We start with two sequences. The target is the bacterial ribosomal silencing factor RsfS: MDSKERARRCAHYAMEKKGYNIRILEIGRLSDLADFLVFVSGNSDRQVQAIAEAVRLGLKRNEGTPPLAVEGMREGRWVLIDYGDVMVHVFQQPVRDFYDLEGMWSEAAEVPSSDRRENRGEKSAGRQ

The binder is a nanobody of 119 residues: EVQLVESGGGLVQPGGSLRLSCAASGFTFRAAAMSWVRQAPGKGLEWVATISQYGNYIDYVDSVKGRFTISRDNAKKSLYLQMNSLRAEDTAVYYCAKVKLGTHDIEYRGQGTLVTVSS

Predicted complex (target, then binder):
């Protein structure tokens, strides 16, 4: 599985636990740190933990690849899941706003995710 | 086992410079937020600087802003503190610390390296 597809699957699994404001940034041309960063927001410590666990279980079931590291899971304020080529950040929204990691990567190309609902206000409510 | 080993301390005159290093092992360094903390003789621990995993978030205690620079090399599993324009009040044992993500809370720290700033 290539790194872009792994990043997209992370976003998909995050949406299963209602993760929102999901962004995938392609950073491989800007940094040797990783190929992709995935950013996800949750509303509470429990939801952040559930989102992060859904990502871990989803990738484990489909690839059998455990993460290299997980940081912040106990607190559920900011969880980092490091897969090497993809790094997944799951935040409570105020923590995400405060640290603004995305600002460092303003020049990165963004990979579309299926949760983008901008300016489609009636779509999720009126299209059942 | 988590290990953090500081080096580069020593005696330096006011206005001088030192570069501290910290070698990390026993954890995934690139996933960790890291800090420098210091303890002056007879005083408590003082937070000095924090750097996020990617180096994109950096913060300093006000007394060292503009003089100290924290950096990291994730490939070498190393944390650094460049200290310029040193003052007598910077005299302390400096510790490398792994901190809980998004906090200043120390999970692990090393044994420290002594910096003495004296005429």
């Amino acid at each position: 599985m290539d790194s872009k597809e792994r990043a997209r699957r992370c976003a998909h699994y995050a949406m299963e636990k209602k993760g929102y404001n999901i962004r995938i940034l392609e950073i491989g041309r800007l940094s040797d740190l990783a190929d992709f960063l995935v950013f996800v927001s949750g509303n509470s410590d429990r939801q952040v933990q559930a989102i992060a666990e859904a990502v871990r279980l989803g990738l484990k079931r489909n690839e059998g690849t455990p993460p290299l590291a997980v940081e912040g899971m106990r607190e559920g304020r900011w969880v980092l899941i490091d897969y090497g080529d993809v790094m997944v950040h799951v935040f409570q929204q105020p923590v995400r706003d405060f640290y603004d990691l995305e600002g460092m990567w303003s020049e990165a190309a963004e990979v579309p995710s299926s949760d983008r609902r901008e300016n489609r206000g009636e779509k999720s409510a009126g299209r059942q | 086992e988590v290990q953090l080993v500081e080096s580069g301390g020593g005696l330096v005159q006011p206005g001088g410079s030192l570069r501290l290093s910290c070698a990390a092992s026993g954890f995934t360094f690139r996933a960790a937020a890291m800090s420098w903390v210091r303890q002056a003789p007879g005083k408590g621990l003082e937070w000095v600087a924090t750097i996020s995993q990617y180096g994109n978030y950096i913060d300093y205690v006000d007394s060292v802003k503009g003089r100290f620079t924290i950096s990291r090399d994730n490939a070498k599993k190393s944390l650094y503190l460049q200290m310029n324009s040193l003052r007598a009040e910077d005299t302390a044992v400096y510790y490398c610390a792994k901190v809980k993500l998004g906090t200043h809370d120390i999970e692990y720290r090393g044994q420290g390296t002594l910096v003495t700033v004296s005429s």

Residues are numbered sequentially along each chain, not by an antibody scheme. The structures and the effect of each change are computed predictions, not measurements.

Now the site. The target's strands offer a hydrophobic and aromatic surface made of Leu37, Trp78, Leu80, Met87 and His89, joined by helical residues such as Tyr99 and Met104. The site also has three acids, Glu71, Glu75 and Asp82. In the starting design, the binder's CDR2 loop lays Tyr54 against the hydrophobic surface. Its CDR1 pairs Arg30 with target Asp82, while its CDR3 pairs Lys98 with target Glu71 and Lys100 with target Glu75. Every change we discuss is in the binder, and the starting design is our first running best.

## Arg30Ile

So, the Arg30Ile variant versus the running best: the variant is predicted to bind far more weakly. Arg30, in CDR1, forms a salt bridge with target Asp82, which a short, uncharged isoleucine cannot make. That loss is a plausible cause, but the variant cannot be placed reliably on the target, so its new contacts are unknown. We keep arginine.

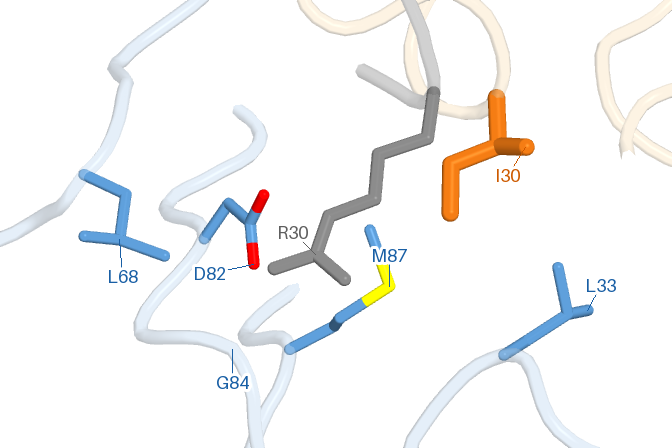
Arg30Ile near target Leu33, Asp82 and Gly84, with the old side chain gray, the new one orange and target residues blue. Each close-up shows one of several predicted models, with close polar atoms joined by dashes; only those that persist from model to model count as bonds in the text.

## Ala31Leu/Lys98Met

The binder is changed by Ala31Leu/Lys98Met, and what follows for predicted binding is severe impairment. Ala31 in CDR1 only grazes target Ala69, Glu71, Leu80 and Asp82, while Lys98 in CDR3 makes a salt bridge to Glu71. Leucine adds bulk and methionine removes a charge. With no dependable model of this complex, and two changes together, we cannot apportion blame. Neither is kept.

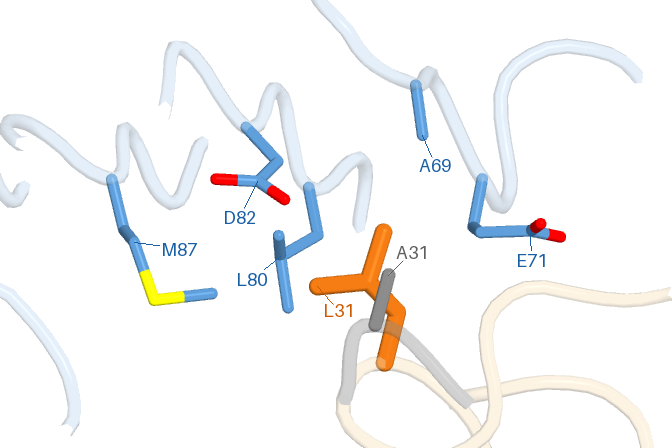
Ala31Leu beside target Ala69, Glu71, Leu80 and Asp82.

## Lys100Ile

If Lys100Ile is introduced, the computed verdict for binding is improvement. This CDR3 position gives up its salt bridge with target Glu75 and rests against that residue instead. Binder Gly102 also loses a backbone hydrogen bond to target Tyr99. Why would that trade help? Charge pairs must compete with water, so perhaps this one is worth less than compact nonpolar packing. This variant becomes the running best.

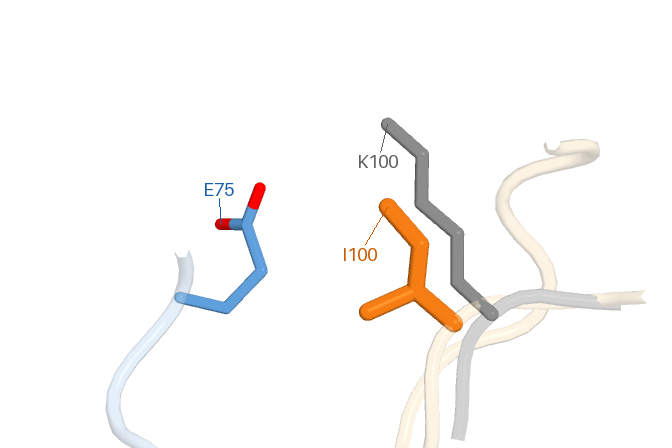
Lys100Ile beside target Glu75.

## Arg30His

Should the binder carry Arg30His, its affinity is expected to fall. In the running best, Arg30 both pairs with target Asp82 and hydrogen bonds to the backbone of target Leu33 and Gly84. Histidine manages only a hydrogen bond to Asp82, and binder Thr28 loses its bond to the backbone of target Leu68. A shorter, mostly neutral side chain seems a poor substitute, so arginine stays.

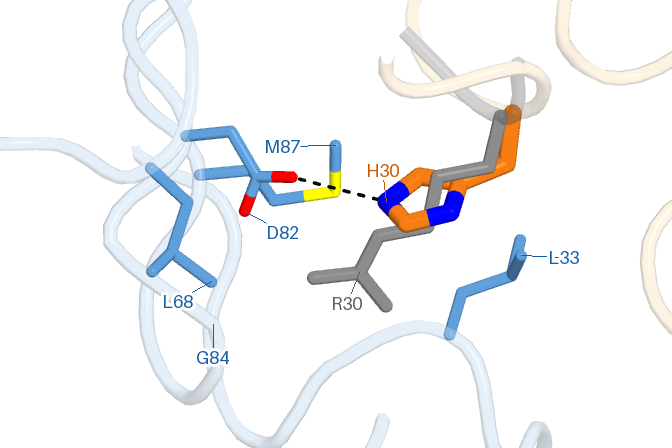
Arg30His with target Leu33, Leu68, Asp82 and Gly84.

## Gln53Met/Gly102Trp

If Gln53Met/Gly102Trp were made, binding would probably be compromised, the prediction says. In CDR2, methionine keeps glutamine's contact with target Trp78 and adds His89. In CDR3, tryptophan presses against target Arg77, Val95, Phe98 and Tyr99, where glycine hardly made contact. Binder His104 gains a hydrogen bond to Tyr99, but binder Thr28 and Asn56 let go of target Leu68 and Leu101, respectively. The added bulk may shift the binder, though neither change is isolated here. We drop both.

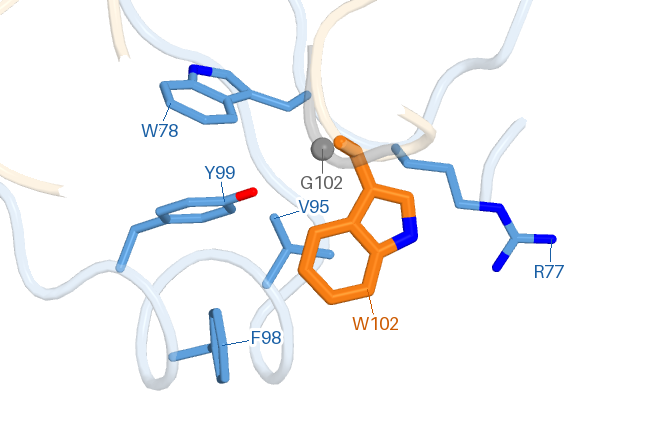
Gly102Trp among target Arg77, Val95, Phe98 and Tyr99.

## Gly102Gln

Now Gly102Gln versus the running best: the variant binds more weakly, as modelled. Like glycine, glutamine merely brushes target Arg77, Trp78 and Tyr99. Next door, binder Leu101 trades target Glu71 for Tyr99, and farther off, binder Arg30 gains packing against target Leu33. The new side chain appears to disturb CDR3 while contributing little itself. Glycine remains.

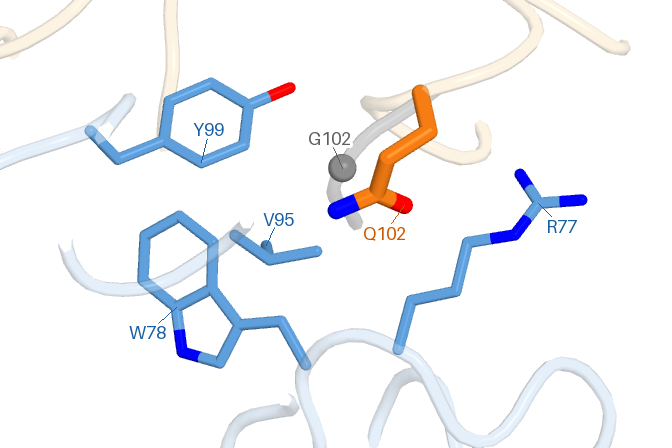
Gly102Gln near target Arg77, Trp78 and Tyr99.

## Ala31Met/Ile100His

We change the binder by Ala31Met/Ile100His, and a large predicted loss of binding follows. Histidine lies against target Glu75, as isoleucine did. Methionine turns alanine's light touch into packing with target Ala69, Val70, Glu71, Leu80 and Asp82. Yet binder Thr28 and Arg30 lose their hydrogen bonds to the target backbone. That suggests crowding under CDR1, although histidine may share the responsibility. The running best stands.

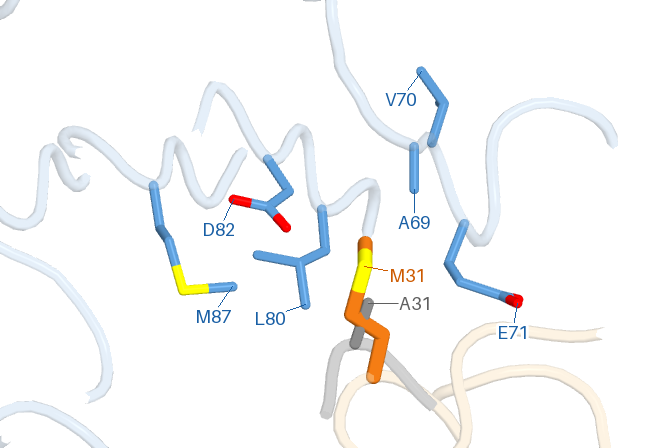
Ala31Met with target Ala69, Val70, Glu71, Leu80 and Asp82.

## Arg30Gly

Should the binder carry Arg30Gly, its predicted affinity will fall. Glycine holds no lasting contact with the target, so the salt bridge to Asp82 and the bonds to Leu33 and Gly84 disappear. Binder Thr28 again loses its bond to target Leu68. Arginine seems to steady its part of CDR1 as well as grip the target, and we retain it.

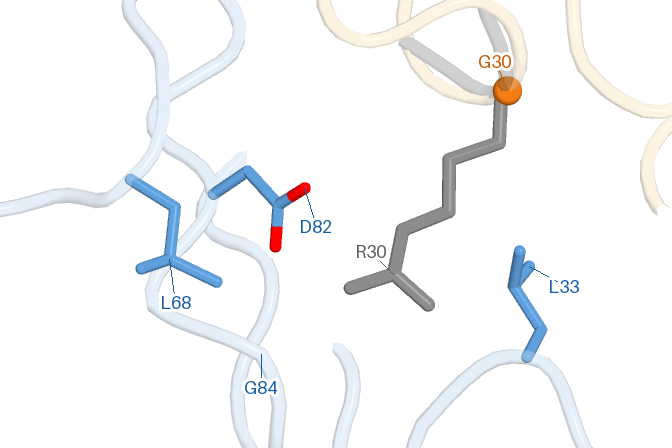
Arg30Gly near target Leu33, Leu68, Asp82 and Gly84.

## Tyr57Phe

If Tyr57Phe is introduced, the predicted verdict is better binding. This CDR2 change removes just a hydroxyl, and either ring sits against target Phe98 and Tyr99. The contacts therefore do not explain the result. Possibly the less polar ring is easier to shield from water there. Phe57 joins Ile100 in the running best.

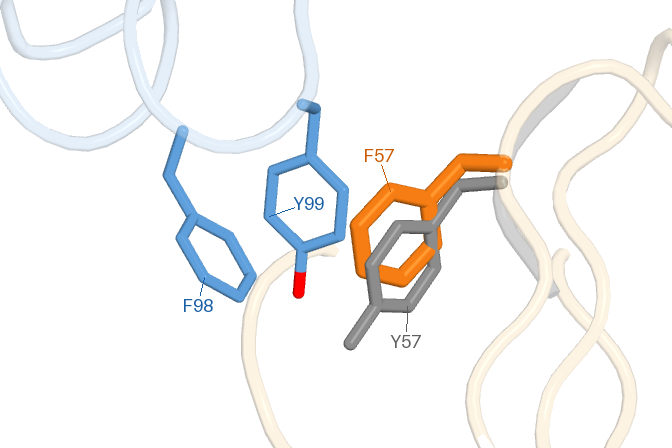
Tyr57Phe beside target Phe98 and Tyr99.

## Phe57Tyr/Gly102Ala

If Phe57Tyr/Gly102Ala were made, we would expect binding to be badly compromised. The ring at 57 keeps its partners. In the running best, Gly102 makes a backbone hydrogen bond to target Arg77, whereas alanine only leans against that residue. Binder Tyr54 loses target Leu37 and binder Leu101 loses target Glu71, although binder Asn56 and Leu101 gain contacts with target Tyr99. Restoring tyrosine undoes the previous gain, and alanine may add to the cost. Neither goes forward.

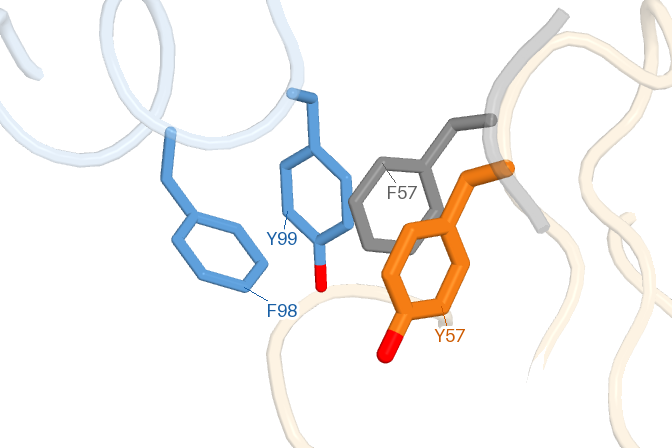
Phe57Tyr beside target Phe98 and Tyr99.

## Gly102Val

So, Gly102Val versus the running best: the variant is computed to bind more weakly. Valine lies against target Arg77, Trp78 and Tyr99, but the backbone bond to Arg77 is gone. Once more, binder Tyr54 leaves target Leu37, and binder Leu101 swaps target Glu71 for Tyr99. Glycine can adopt backbone shapes that other residues resist, and this loop may need one. It stays.

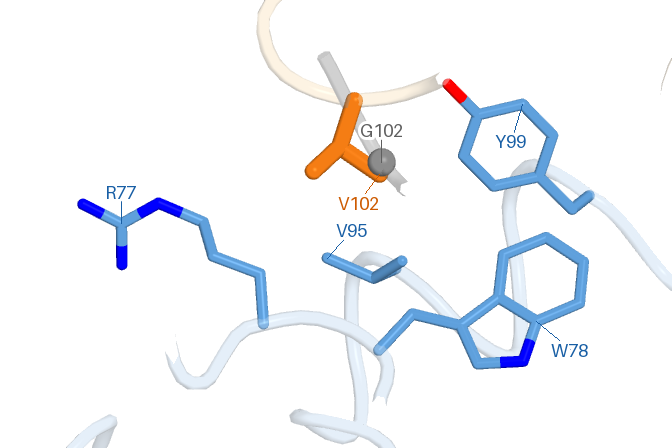
Gly102Val among target Arg77, Trp78 and Tyr99.

## Leu101Phe

The binder is changed by Leu101Phe, and predicted binding drops sharply. This CDR3 leucine nestles against target Glu71 and Trp78. Phenylalanine is also hydrophobic, but its broad, rigid ring may not fit the same space. That remains a guess, because no trustworthy arrangement of the complex emerges. We keep leucine.

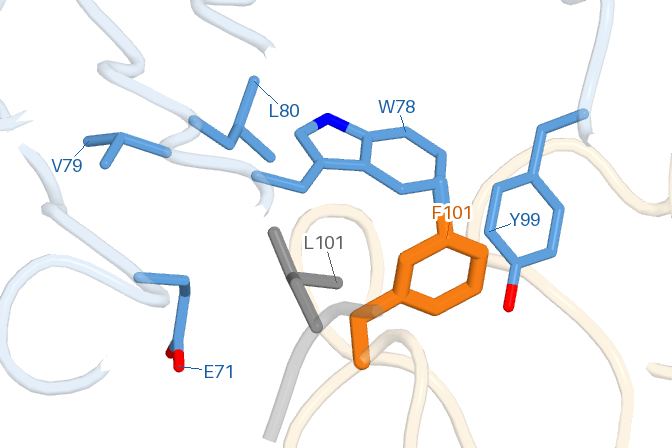
Leu101Phe near target Glu71, Trp78 and Leu80.

## Gln53Leu/Lys98Arg

If Gln53Leu/Lys98Arg is introduced, the computed verdict is severe impairment. Leucine keeps glutamine's contacts with target Trp78 and Leu80 and adds His89, while binder Gly102 gains a backbone bond to target Tyr99. Arginine, though still positive, scarcely reaches target Glu71, and lysine's salt bridge is lost. Geometry may matter as much as charge at 98, but the paired changes leave that unproven. Both are set aside.

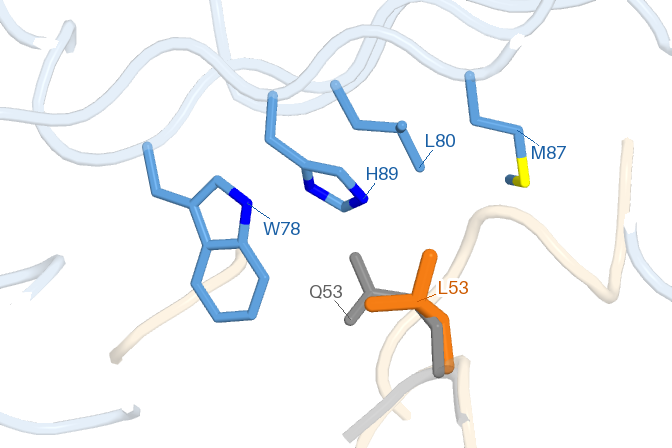
Gln53Leu with target Trp78, Leu80 and His89.

## Ser52Phe/Gln53Met

Should the binder carry Ser52Phe/Gln53Met, its affinity is predicted to rise. Ser52 has no stable partner, whereas phenylalanine reaches target Trp78 and Tyr99. Methionine keeps glutamine's contacts with target Trp78 and Leu80, using a less polar side chain. Binder Asn56 loses target Leu101, and binder Phe57 loses target Phe98. Better hydrophobic coverage by CDR2 plausibly outweighs those losses. The credit belongs to the pair, and both enter the running best.

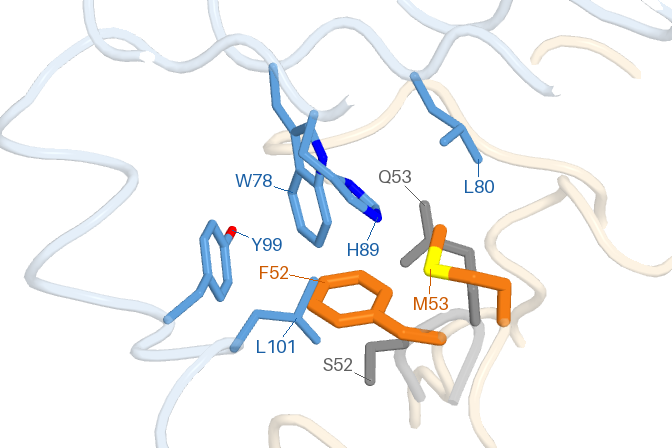
Ser52Phe/Gln53Met with target Trp78, Leu80, His89 and Tyr99.

## Thr28Val/Ala31Lys

If Thr28Val/Ala31Lys were made, modelled binding would suffer greatly. Valine lacks threonine's hydroxyl, and loses both the bond to target Leu68 and the contact with Ala69. Lysine reaches well beyond alanine, pairing with target Asp82 and bonding to the backbone of Leu33 and Gly84. But those are exactly the interactions that binder Arg30 now loses. Lysine seems to displace its neighbour, though either change could be costly. We take neither.

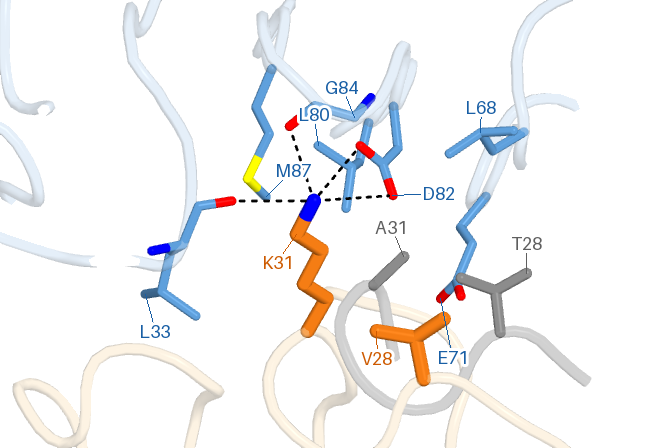
Thr28Val/Ala31Lys near target Leu33, Leu68, Asp82 and Gly84.

## Met53Tyr/Leu101Ile

Next, Met53Tyr/Leu101Ile versus the running best: weaker binding is predicted. Tyrosine keeps target Leu80 but exchanges Trp78 for Met87 and His89, while binder Tyr54 loses Met87. Isoleucine retains target Glu71 and Trp78 but misses Leu80, which leucine reaches in the running best. Competition between adjacent tyrosines, the altered branching at 101, or both could account for this. The running best is unchanged.

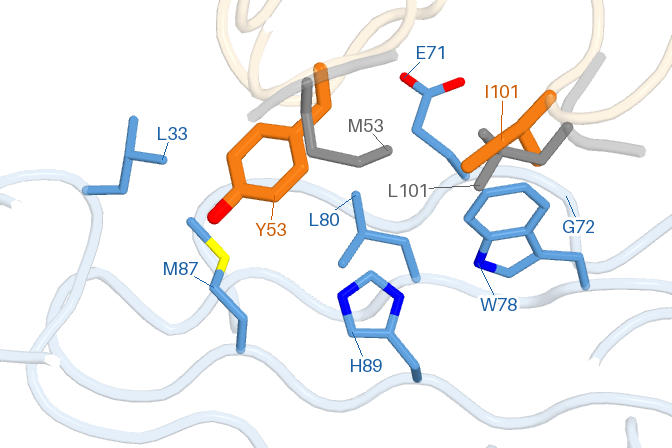
Met53Tyr/Leu101Ile with target Glu71, Trp78, Leu80, Met87 and His89.

## Gly102Glu

We change the binder by Gly102Glu, and what follows is a steep fall in computed binding. Glutamate forms a salt bridge with target Arg77 and also meets Trp78 and Val95. However, glycine's backbone bond to Arg77 disappears, and binder Met53 loses target Trp78. Even a complementary charge apparently cannot pay for putting a side chain here. Glycine is retained.

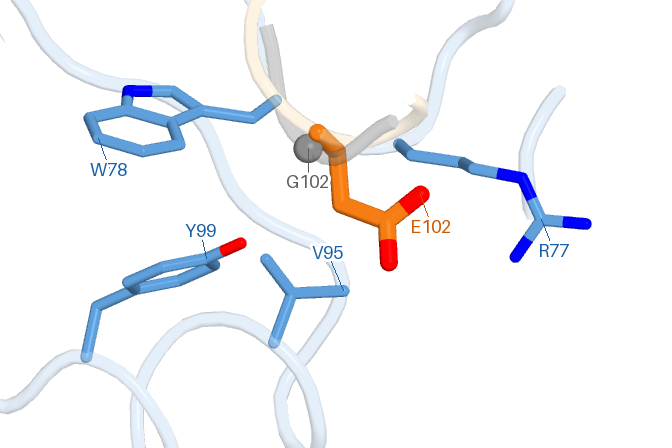
Gly102Glu among target Arg77, Trp78 and Val95.

## Ala31Tyr

If Ala31Tyr is introduced, the predicted verdict is much weaker binding. Where alanine skims the surface, tyrosine contacts target Ala69, Leu80 and Met87 and hydrogen bonds to Asp82. Binder Phe57 also gains target Leu101 and Met104. But binder Thr28 and Arg30 lose their bonds to the backbone of target Leu68 and Gly84, respectively. This single change supports the idea that bulk at 31 unseats CDR1, and alanine stays.

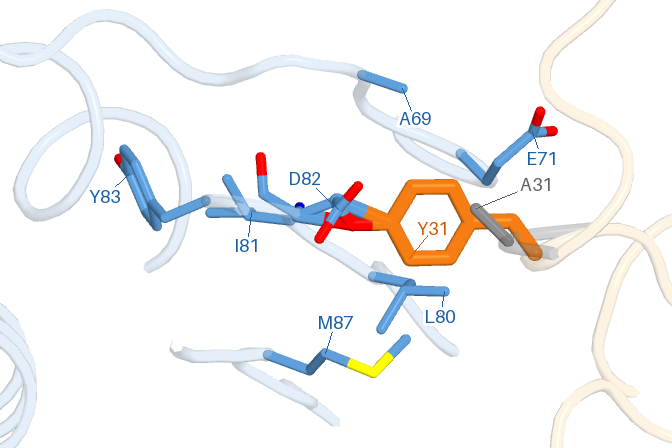
Ala31Tyr with target Ala69, Leu80, Asp82 and Met87.

## What this target wants

The best design in the series carries Ser52Phe/Gln53Met/Tyr57Phe/Lys100Ile. It ranks far above the start, and its interface is predicted with confidence.

Here is its sequence: EVQLVESGGGLVQPGGSLRLSCAASGFTFRAAAMSWVRQAPGKGLEWVATIFMYGNFIDYVDSVKGRFTISRDNAKKSLYLQMNSLRAEDTAVYYCAKVILGTHDIEYRGQGTLVTVSS

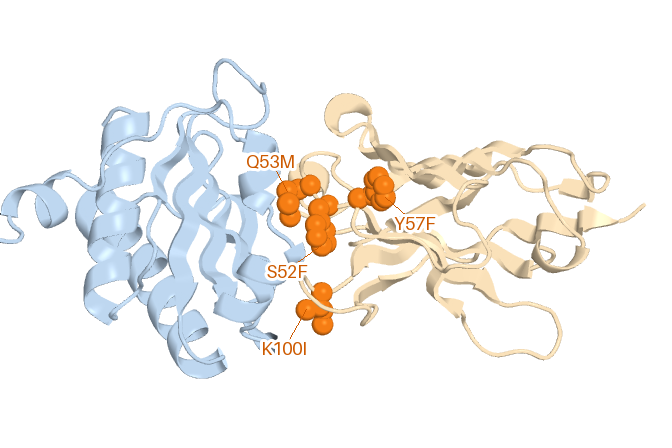
The whole final complex, with the target pale blue, the binder pale orange and side chains that differ from the start as orange spheres.

In CDR1, the predictions favor a precise polar grip: Arg30 on target Asp82 and the nearby backbone, Thr28 on the backbone of target Leu68, and a small Ala31 that leaves room for both.

In CDR2, they favor hydrophobic and aromatic side chains, with Phe52 and Met53 together covering target Trp78, Leu80 and Tyr99, and phenylalanine over tyrosine at 57. Binder Tyr54 packs broadly and hydrogen bonds to target His89, although no variant tests it.

In CDR3, they favor Lys98 facing target Glu71, a nonpolar Ile100, Leu101 against target Trp78 and Leu80, and glycine at 102. The evidence for Lys98, as for Thr28, comes only from paired changes.

The predictions argue against replacing binder Arg30, enlarging positions 31 or 102, or putting phenylalanine at 101. On this surface, a side chain that gains contacts often costs its neighbours theirs, so judge each change by the whole interface.